The target was a thiamine phosphate synthase/TenI domain-containing protein from a Planctomycetota bacterium: MVGGTRVTPRLPPPILALSCGQALNLSPTDLVARVEAAVEAGLEGLLLRERGWSDGLLLETARNLRRVLGEGWLGLSDAPHLIRASGADGVHLSHRALTAPEVRKLVGADVAIGISDHRSHPRDDGSDADYCFLSPLHAVQGKEQALGVDRVIAWAGECVLPAWALGGVGPQDLQALRAGGLAGAACLRGLLAQVSPGEALTALRCSWGDD

The starting design was a 69-residue minibinder: MKSYIVEETKNFEIKVEPVTVDGEAFFIASVVSKKDKRPLVGLVRKEGDNLEELIKEVRYFLKFLEERR

Modelled complex:
């Protein structure tokens, strides 16, 4: 809160892509090219999450992604120190990262801070966060207990933060999630990891709808 | 270019990584958790004569992290 008025930084778009570098074993150059093709098809936001990459590689990739995204939303996972130099709009915090209040002190009021709020590992720092992910929507590799659309919607109704659904999200989910009050969905396997990200994006946008 | 540690405490290190991006030279200075071996916070600056000032700024973050417990 600045001057007694809450500053609301720019939030992710309703369809937010997660980067697929490690998921598809792509070089940073190939990742950027894949994102550029998706932007040509209408992609409006990306969260760069590549846990195995060095800071130098992340910074270089983020600056290239900033360029190809243009006005699109760019976030970095667990890298608040790279926000200013990359031109990113937000930082997303894992359960092992600094808390949102700690990161707010370091990045300031104009950077979006996202958190993941799992029922098994809740984070109690929402006072300084701007949005959250609710997961898992569907089972991934059969290891996780899926919540399903109805429970994610119920959970979102209990959140004070706008929420994006995560975990196996596909086009069949988006209409119900939007009707249930979700702000959007974060997609990896259903978007950038698809054979044709542009066709995948079109299907997701059609399901989410205009307006 | 090779990263190096300029300062450490029981739980944290200050790491400096010189990088070149699009033909421009930068320093990435960060506080790294020894437990997780991952950067937590830091700053990026273009290469110049004020590396010591960059390290001083990052040391402030280190002190902040040590005191949060």
């Amino acid at each position: 809160m600045v001057g007694g008025t809450r500053v609301t930084p720019r939030l992710p778009p309703p369809i937010l892509a997660l980067s697929c570098g490690q998921a598809l074993n792509l070089s940073p150059t190939d990742l950027v090219a894949r994102v550029e093709a998706a932007v040509e098809a209408g992609l409006e936001g990306l969260l760069l999450r590549e846990r195995g990459w060095s800071d130098g590689l992340l910074l270089e990739t983020a600056r290239n992604l900033r360029r190809v995204l243009g006005e699109g939303w760019l976030g970095l996972s667990d890298a608040p120190h790279l926000i200013r130099a990359s031109g990113a709009d937000g930082v997303h915090l894992s359960h092992r990262a600094l808390t949102a209040p700690e990161v707010r002190k370091l990045v300031g009021a104009d950077v979006a801070i996202g958190i993941s709020d799992h029922r098994s590992h809740p984070r109690d720092d929402g006072s300084d966060a701007d949005y959250c992910f609710l997961s898992p929507l569907h089972a991934v590799q059969g290891k996780e207990q899926a919540l399903g659309v109805d429970r994610v919607i119920a959970w979102a109704g209990e959140c004070v933060l706008p929420a994006w659904a995560l975990g196996g999200v596909g086009p069949q989910d988006l209409q119900a999630l939007r009707a249930g009050g979700l702000a959007g969905a974060a997609c990896l396997r259903g978007l950038l990891a698809q054979v044709s990200p542009g066709e995948a994006l079109t299907a997701l946008r059609c399901s989410w709808g205009d307006d | 270019m090779k990263s190096y540690i300029v300062e450490e405490t029981k739980n944290f290190e200050i790491k400096v990584e010189p990088v070149t991006v699009d033909g421009e030279a930068f320093f990435i200075a960060s506080v790294v958790s020894k437990k997780d071996k991952r950067p937590l916070v830091g700053l990026v600056r273009k290469e110049g004569d004020n590396l010591e000032e960059l390290i001083k700024e990052v040391r402030y973050f280190l002190k902040f992290l040590e005191e949060r417990r």

The target site combined hydrophobic residues (Leu59, Leu82, Leu98, Leu106) with charged ones (Asp55, Arg63, Arg96, Glu102), and the binder met it with several strands and a helix. All structures and binding effects described here were computed, not measured. Each round mutated the best design so far, called the reference.

## Round 1

F26G removed a binder ring that grazed the target's Arg63. The variant scored below the reference and had no reliable pose. Glycine may have loosened the strand.

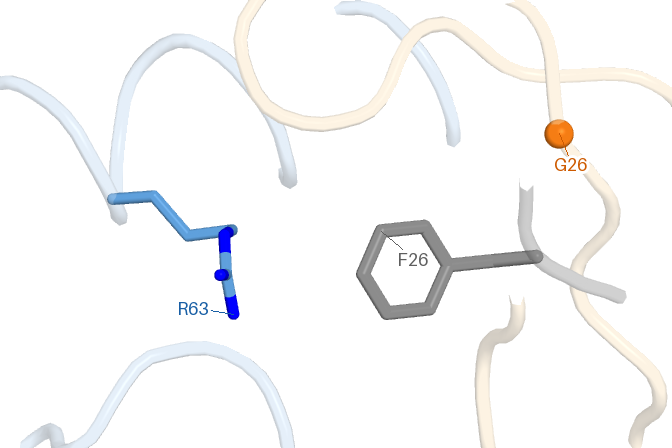
F26G beside target Arg63, with the old side chain in gray, the new in orange and target residues in blue. Dashes in these pictures mark polar contacts in a single prediction; a bond that most other predictions lack is treated as absent in the text.

## Round 2

E17Y+V41G+F61Y+F64T replaced binder Glu17, near the target's like-charged Asp55, along with Val41 and Phe61, both against target Leu106, and Phe64, against target Glu102 and Lys105. Predicted affinity fell sharply. The model could not place the binder with confidence, perhaps because hydrophobic packing was lost.

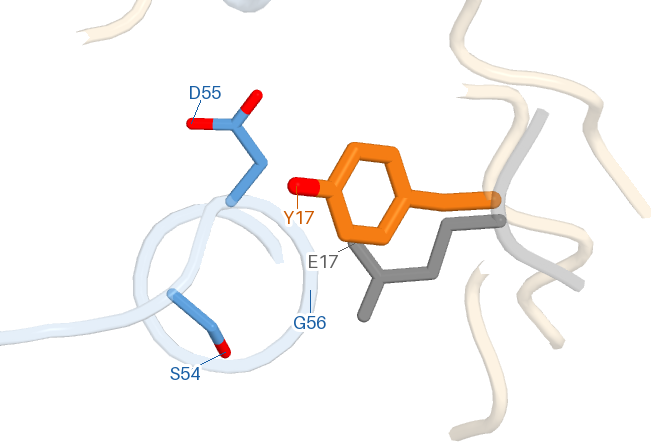
E17Y near target Ser54, Asp55 and Gly56.

## Round 3

E17L alone removed the binder's negative charge beside target Asp55. It was predicted to be damaging, and the pose was uncertain. Any relief of repulsion apparently did not compensate for placing leucine in polar surroundings.

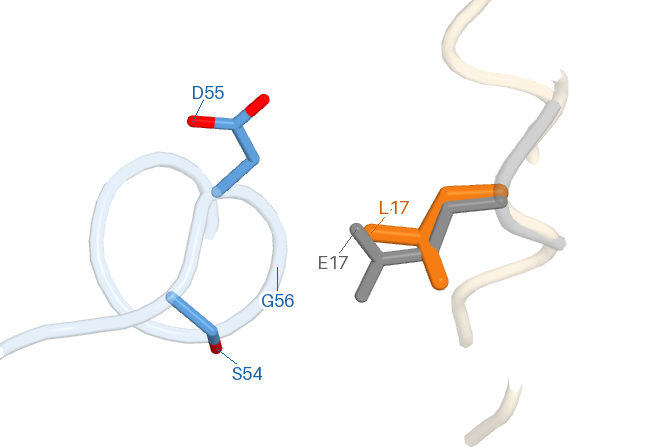
E17L near target Ser54, Asp55 and Gly56.

## Round 4

I28V+R38E+L40Y+F64W altered binder Ile28, which lay against target Asp55, Leu59 and Leu82, and Arg38, near the target's like-charged Arg96. Binder Leu40 had touched target Leu98, and Phe64 target Glu102 and Lys105. The set was predicted to destabilize the complex. No dependable pose was available to explain why.

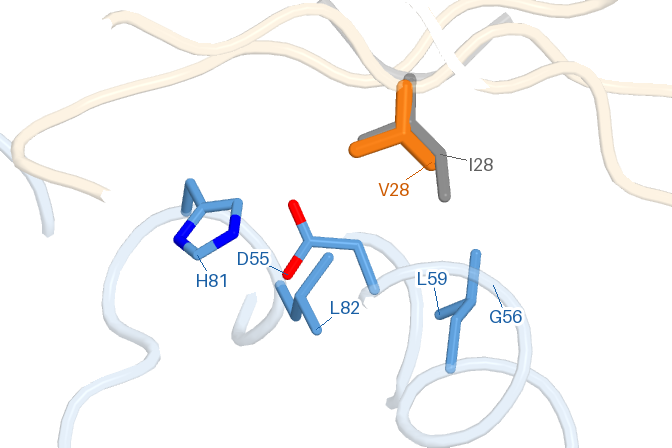
I28V among target Asp55, Leu59, His81 and Leu82.

## Round 5

V21M+F26E+L43F+L65M changed binder Val21, against target Glu60 and Arg63, and Leu65, against target Leu98. Binder Phe26 and Leu43 had brushed target Arg63 and His81, respectively. By the model, the variant was less likely to bind. Its placement was unresolved, leaving the cause unclear.

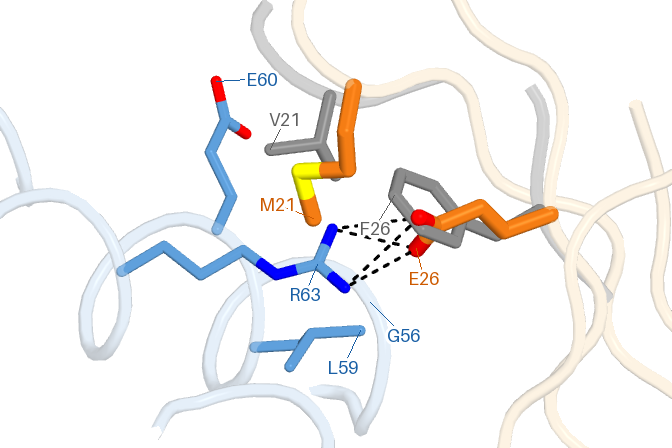
V21M+F26E near target Leu59, Glu60 and Arg63.

## Round 6

F26L exchanged the binder ring at the edge of target Arg63 for an aliphatic side chain. Predicted affinity rose greatly, and the variant became the reference. Leu26 lightly touched target Leu59 and Arg63, while binder Asp36 gained a salt bridge to target Arg96. Such light contact hardly explained the gain, though leucine may have let the sheet settle better than either phenylalanine or glycine.

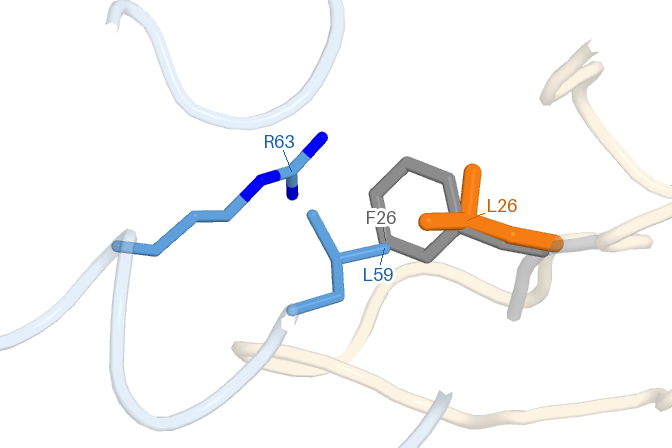
F26L beside target Leu59 and Arg63.

## Round 7

L40V+V41T+L54A+F64I replaced binder Leu40, Val41 and Phe64, which met target Leu98, Leu106 and Glu102, respectively, and Leu54, which had no persistent contact. The combination scored above the reference and replaced it.

Val40 rested on target Ala97, Thr41 skimmed target His81, Leu98 and Leu106, and Ala54 and Ile64 made no lasting contact. Binder Pro39 traded target His81 for Asp55, and binder Glu17 no longer sat close to that aspartate. A better-seated sheet may have helped, but no single mutation could be credited.

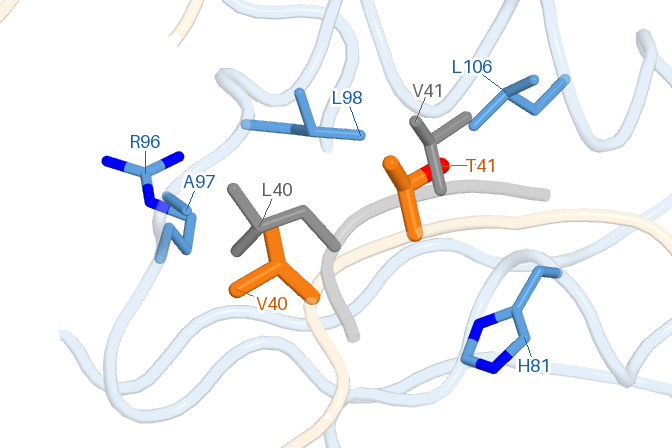
L40V+V41T near target His81, Ala97, Leu98 and Leu106.

## Round 8

I28L moved the branch point of a binder side chain lying against target Asp55 and Leu82. This was predicted to destabilize the complex severely. Leu28 kept Asp55 but met His81 instead of Leu82. Binder Glu17 lost its hydrogen bond to the target's Gly56 backbone and approached Asp55 again, although binder Pro39 and Thr41 regained packing. Isoleucine's particular shape probably held the sheet in position.

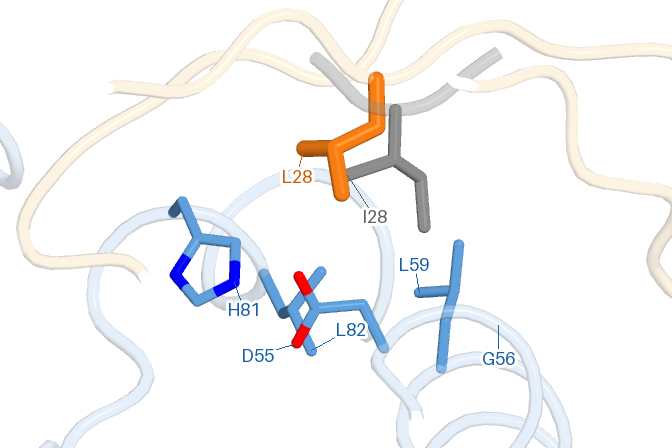
I28L among target Asp55, Leu59, His81 and Leu82.

## Round 9

E24A+L26Y+R38E+L65S removed the salt bridges from binder Glu24 to target Arg63 and from binder Arg38, near target Arg51, to target Asp78. Binder Leu26 had grazed target Leu59 and Arg63, and Leu65 had rested on target Ala97. The variant scored below the reference.

Glu38 paired with target Arg51, and binder Ser30 hydrogen-bonded to target Asp55. However, Ala24 and Tyr26 made no steady contact, Ser65 only brushed Ala97, and binder Val21 left target Leu59 and Glu60. These losses likely outweighed the polar gains.

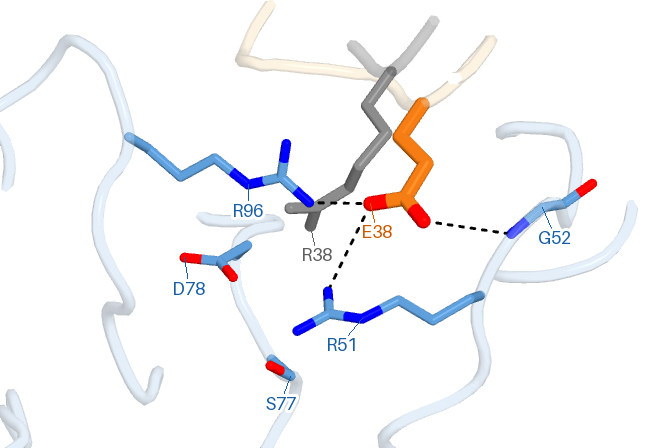
R38E near target Arg51, Asp78 and Arg96.

## Round 10

F12Y added a hydroxyl to a binder ring without stable target contact. It was predicted to be tolerated, with essentially no change, and was not kept. Tyr12 also stayed clear of the target, which probably explained the neutrality.

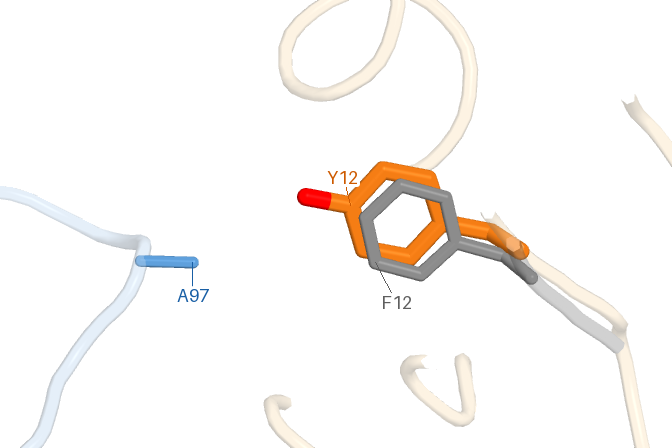
F12Y with target Ala97.

## Round 11

E17Y+R38N+V40Y+T41Y replaced binder Glu17, hydrogen-bonded to target Ser54 and the Gly56 backbone, and Arg38, paired with target Asp78. Binder Val40 had met target Ala97, while Thr41 had skimmed target His81, Leu98 and Leu106. The model judged the variant far less likely to bind.

On the target, Tyr17 now touched Asp55, Tyr40 Arg96, and Tyr41 Leu98 and Leu106, while Asn38 hydrogen-bonded to the Gly52 backbone. Binder Ile28 lost target Leu82. The bulky rings may have displaced the sheet while its polar anchors were removed.

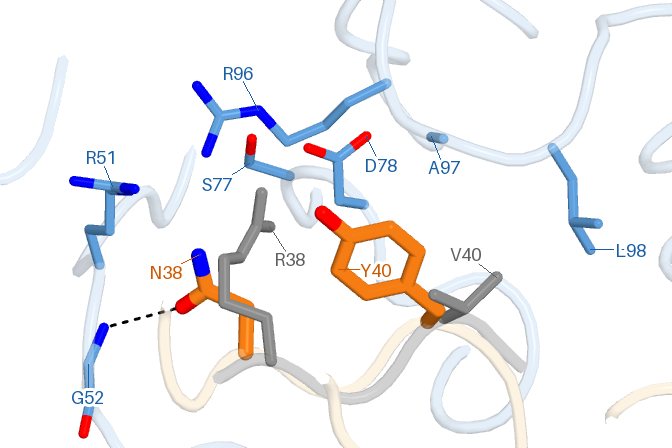
R38N+V40Y near target Gly52, Asp78, Arg96 and Ala97.

## Round 12

E17Q+L26P+I28A+L43F altered binder Glu17, bonded to target Ser54 and Gly56, and Ile28, against target Asp55 and Leu82. Binder Leu26 had lightly touched target Leu59 and Arg63, and Leu43 target His81. The set was predicted to be highly damaging and gave no trustworthy pose. Proline could have disrupted the strand, and alanine could have left a cavity.

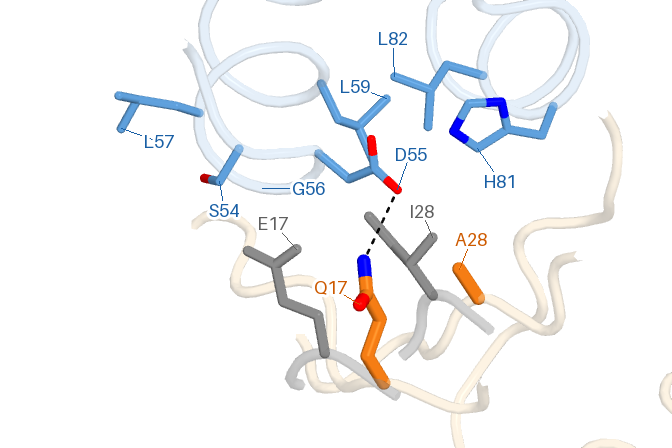
I28A+E17Q near target Ser54, Asp55, Gly56 and Leu82.

## Round 13

P39S replaced a binder proline that leaned on target Asp55. The mutation was predicted to stabilize the complex and was carried forward. Ser39 hydrogen-bonded to Asp55, probably suiting the carboxylate better than a ring with no donor.

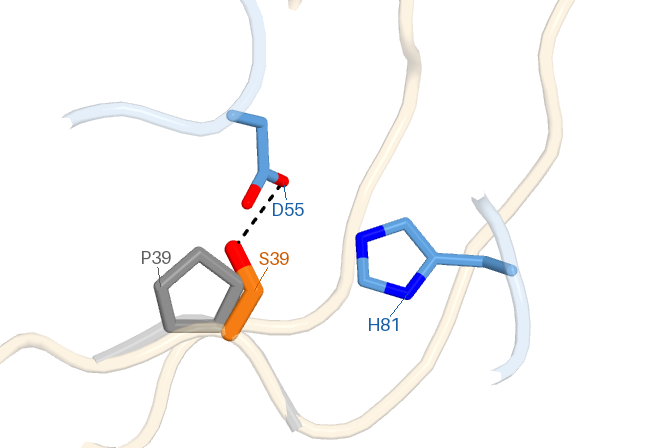
P39S beside target Asp55 and His81.

## Round 14

T20V+V21I+L26Q+D36E changed binder Val21, against target Leu59, Glu60 and Arg63, and Leu26, at the fringe of Leu59 and Arg63. Binder Asp36 had brushed target His95, while Thr20 had no regular partner. Predicted affinity fell.

Glu36 pressed against His95, but Ile21 lost Glu60, Val20 and Gln26 made no steady contact, and binder Arg38 stopped packing against target Arg51. A poorer fit around target Leu59 was one possible cause.

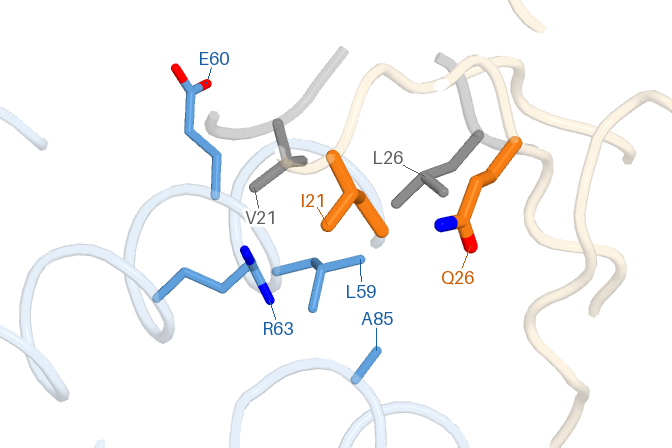
V21I+L26Q near target Leu59, Glu60 and Arg63.

## Round 15

S33D+Y60K+I64F+R68K replaced binder Ser33, Tyr60 and Ile64, none in lasting target contact, and Arg68, salt-bridged to target Glu102. The combination was predicted to be advantageous and became the reference.

Lys68 kept the bridge and added a hydrogen bond to the target's Ala97 backbone, and the restored Phe64 lay against Glu102. Asp33 grazed target Arg96, Lys60 stayed clear, and binder Leu65 lost Ala97. Firmer anchoring of the helix may have helped, though individual contributions were not separated.

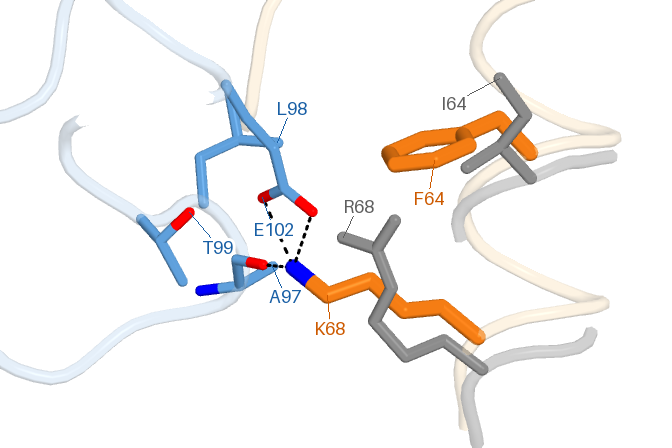
R68K+I64F near target Ala97, Leu98 and Glu102.

## The resulting design

The best design carried the mutations of rounds 6, 7, 13 and 15, with position 64 back at phenylalanine: MKSYIVEETKNFEIKVEPVTVDGEALFIASVVDKKDKRSVTGLVRKEGDNLEEAIKEVRKFLKFLEEKR

It scored far above the starting design, and its interface was modelled with confidence.

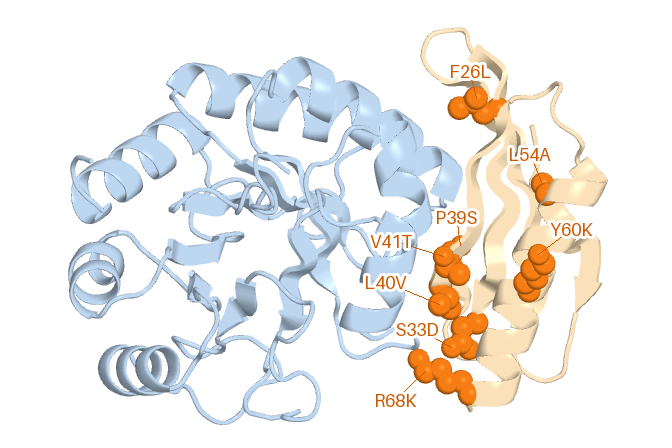
The final complex, with the target in pale blue, the binder in pale orange and side chains differing from the start as orange spheres.

The predictions favored a closely fitting aliphatic patch on the binder: Ile28 against target Leu59 and Leu82, Val21 against target Leu59, and leucine at position 26. Compact Val40 and Thr41 covered target Ala97 and Leu98, while binder Phe61 and Phe64 met target Leu106 and Glu102.

Around this packing, the model favored complementary polar groups. Binder Ser30 and Ser39 donated hydrogen bonds to target Asp55, and binder Glu17 engaged target Ser54 and Gly56. Binder Asp22 paired with target Arg63 and Arg67, Asp36 with target Arg96, Arg38 with target Asp78, and Lys68 with target Glu102.

Taken singly, leucine at binder positions 17 or 28 and glycine at 26 were predicted to weaken binding. Tyrosines at 40 and 41 and the loss of Arg38 were also disfavored, although only in combination with other mutations.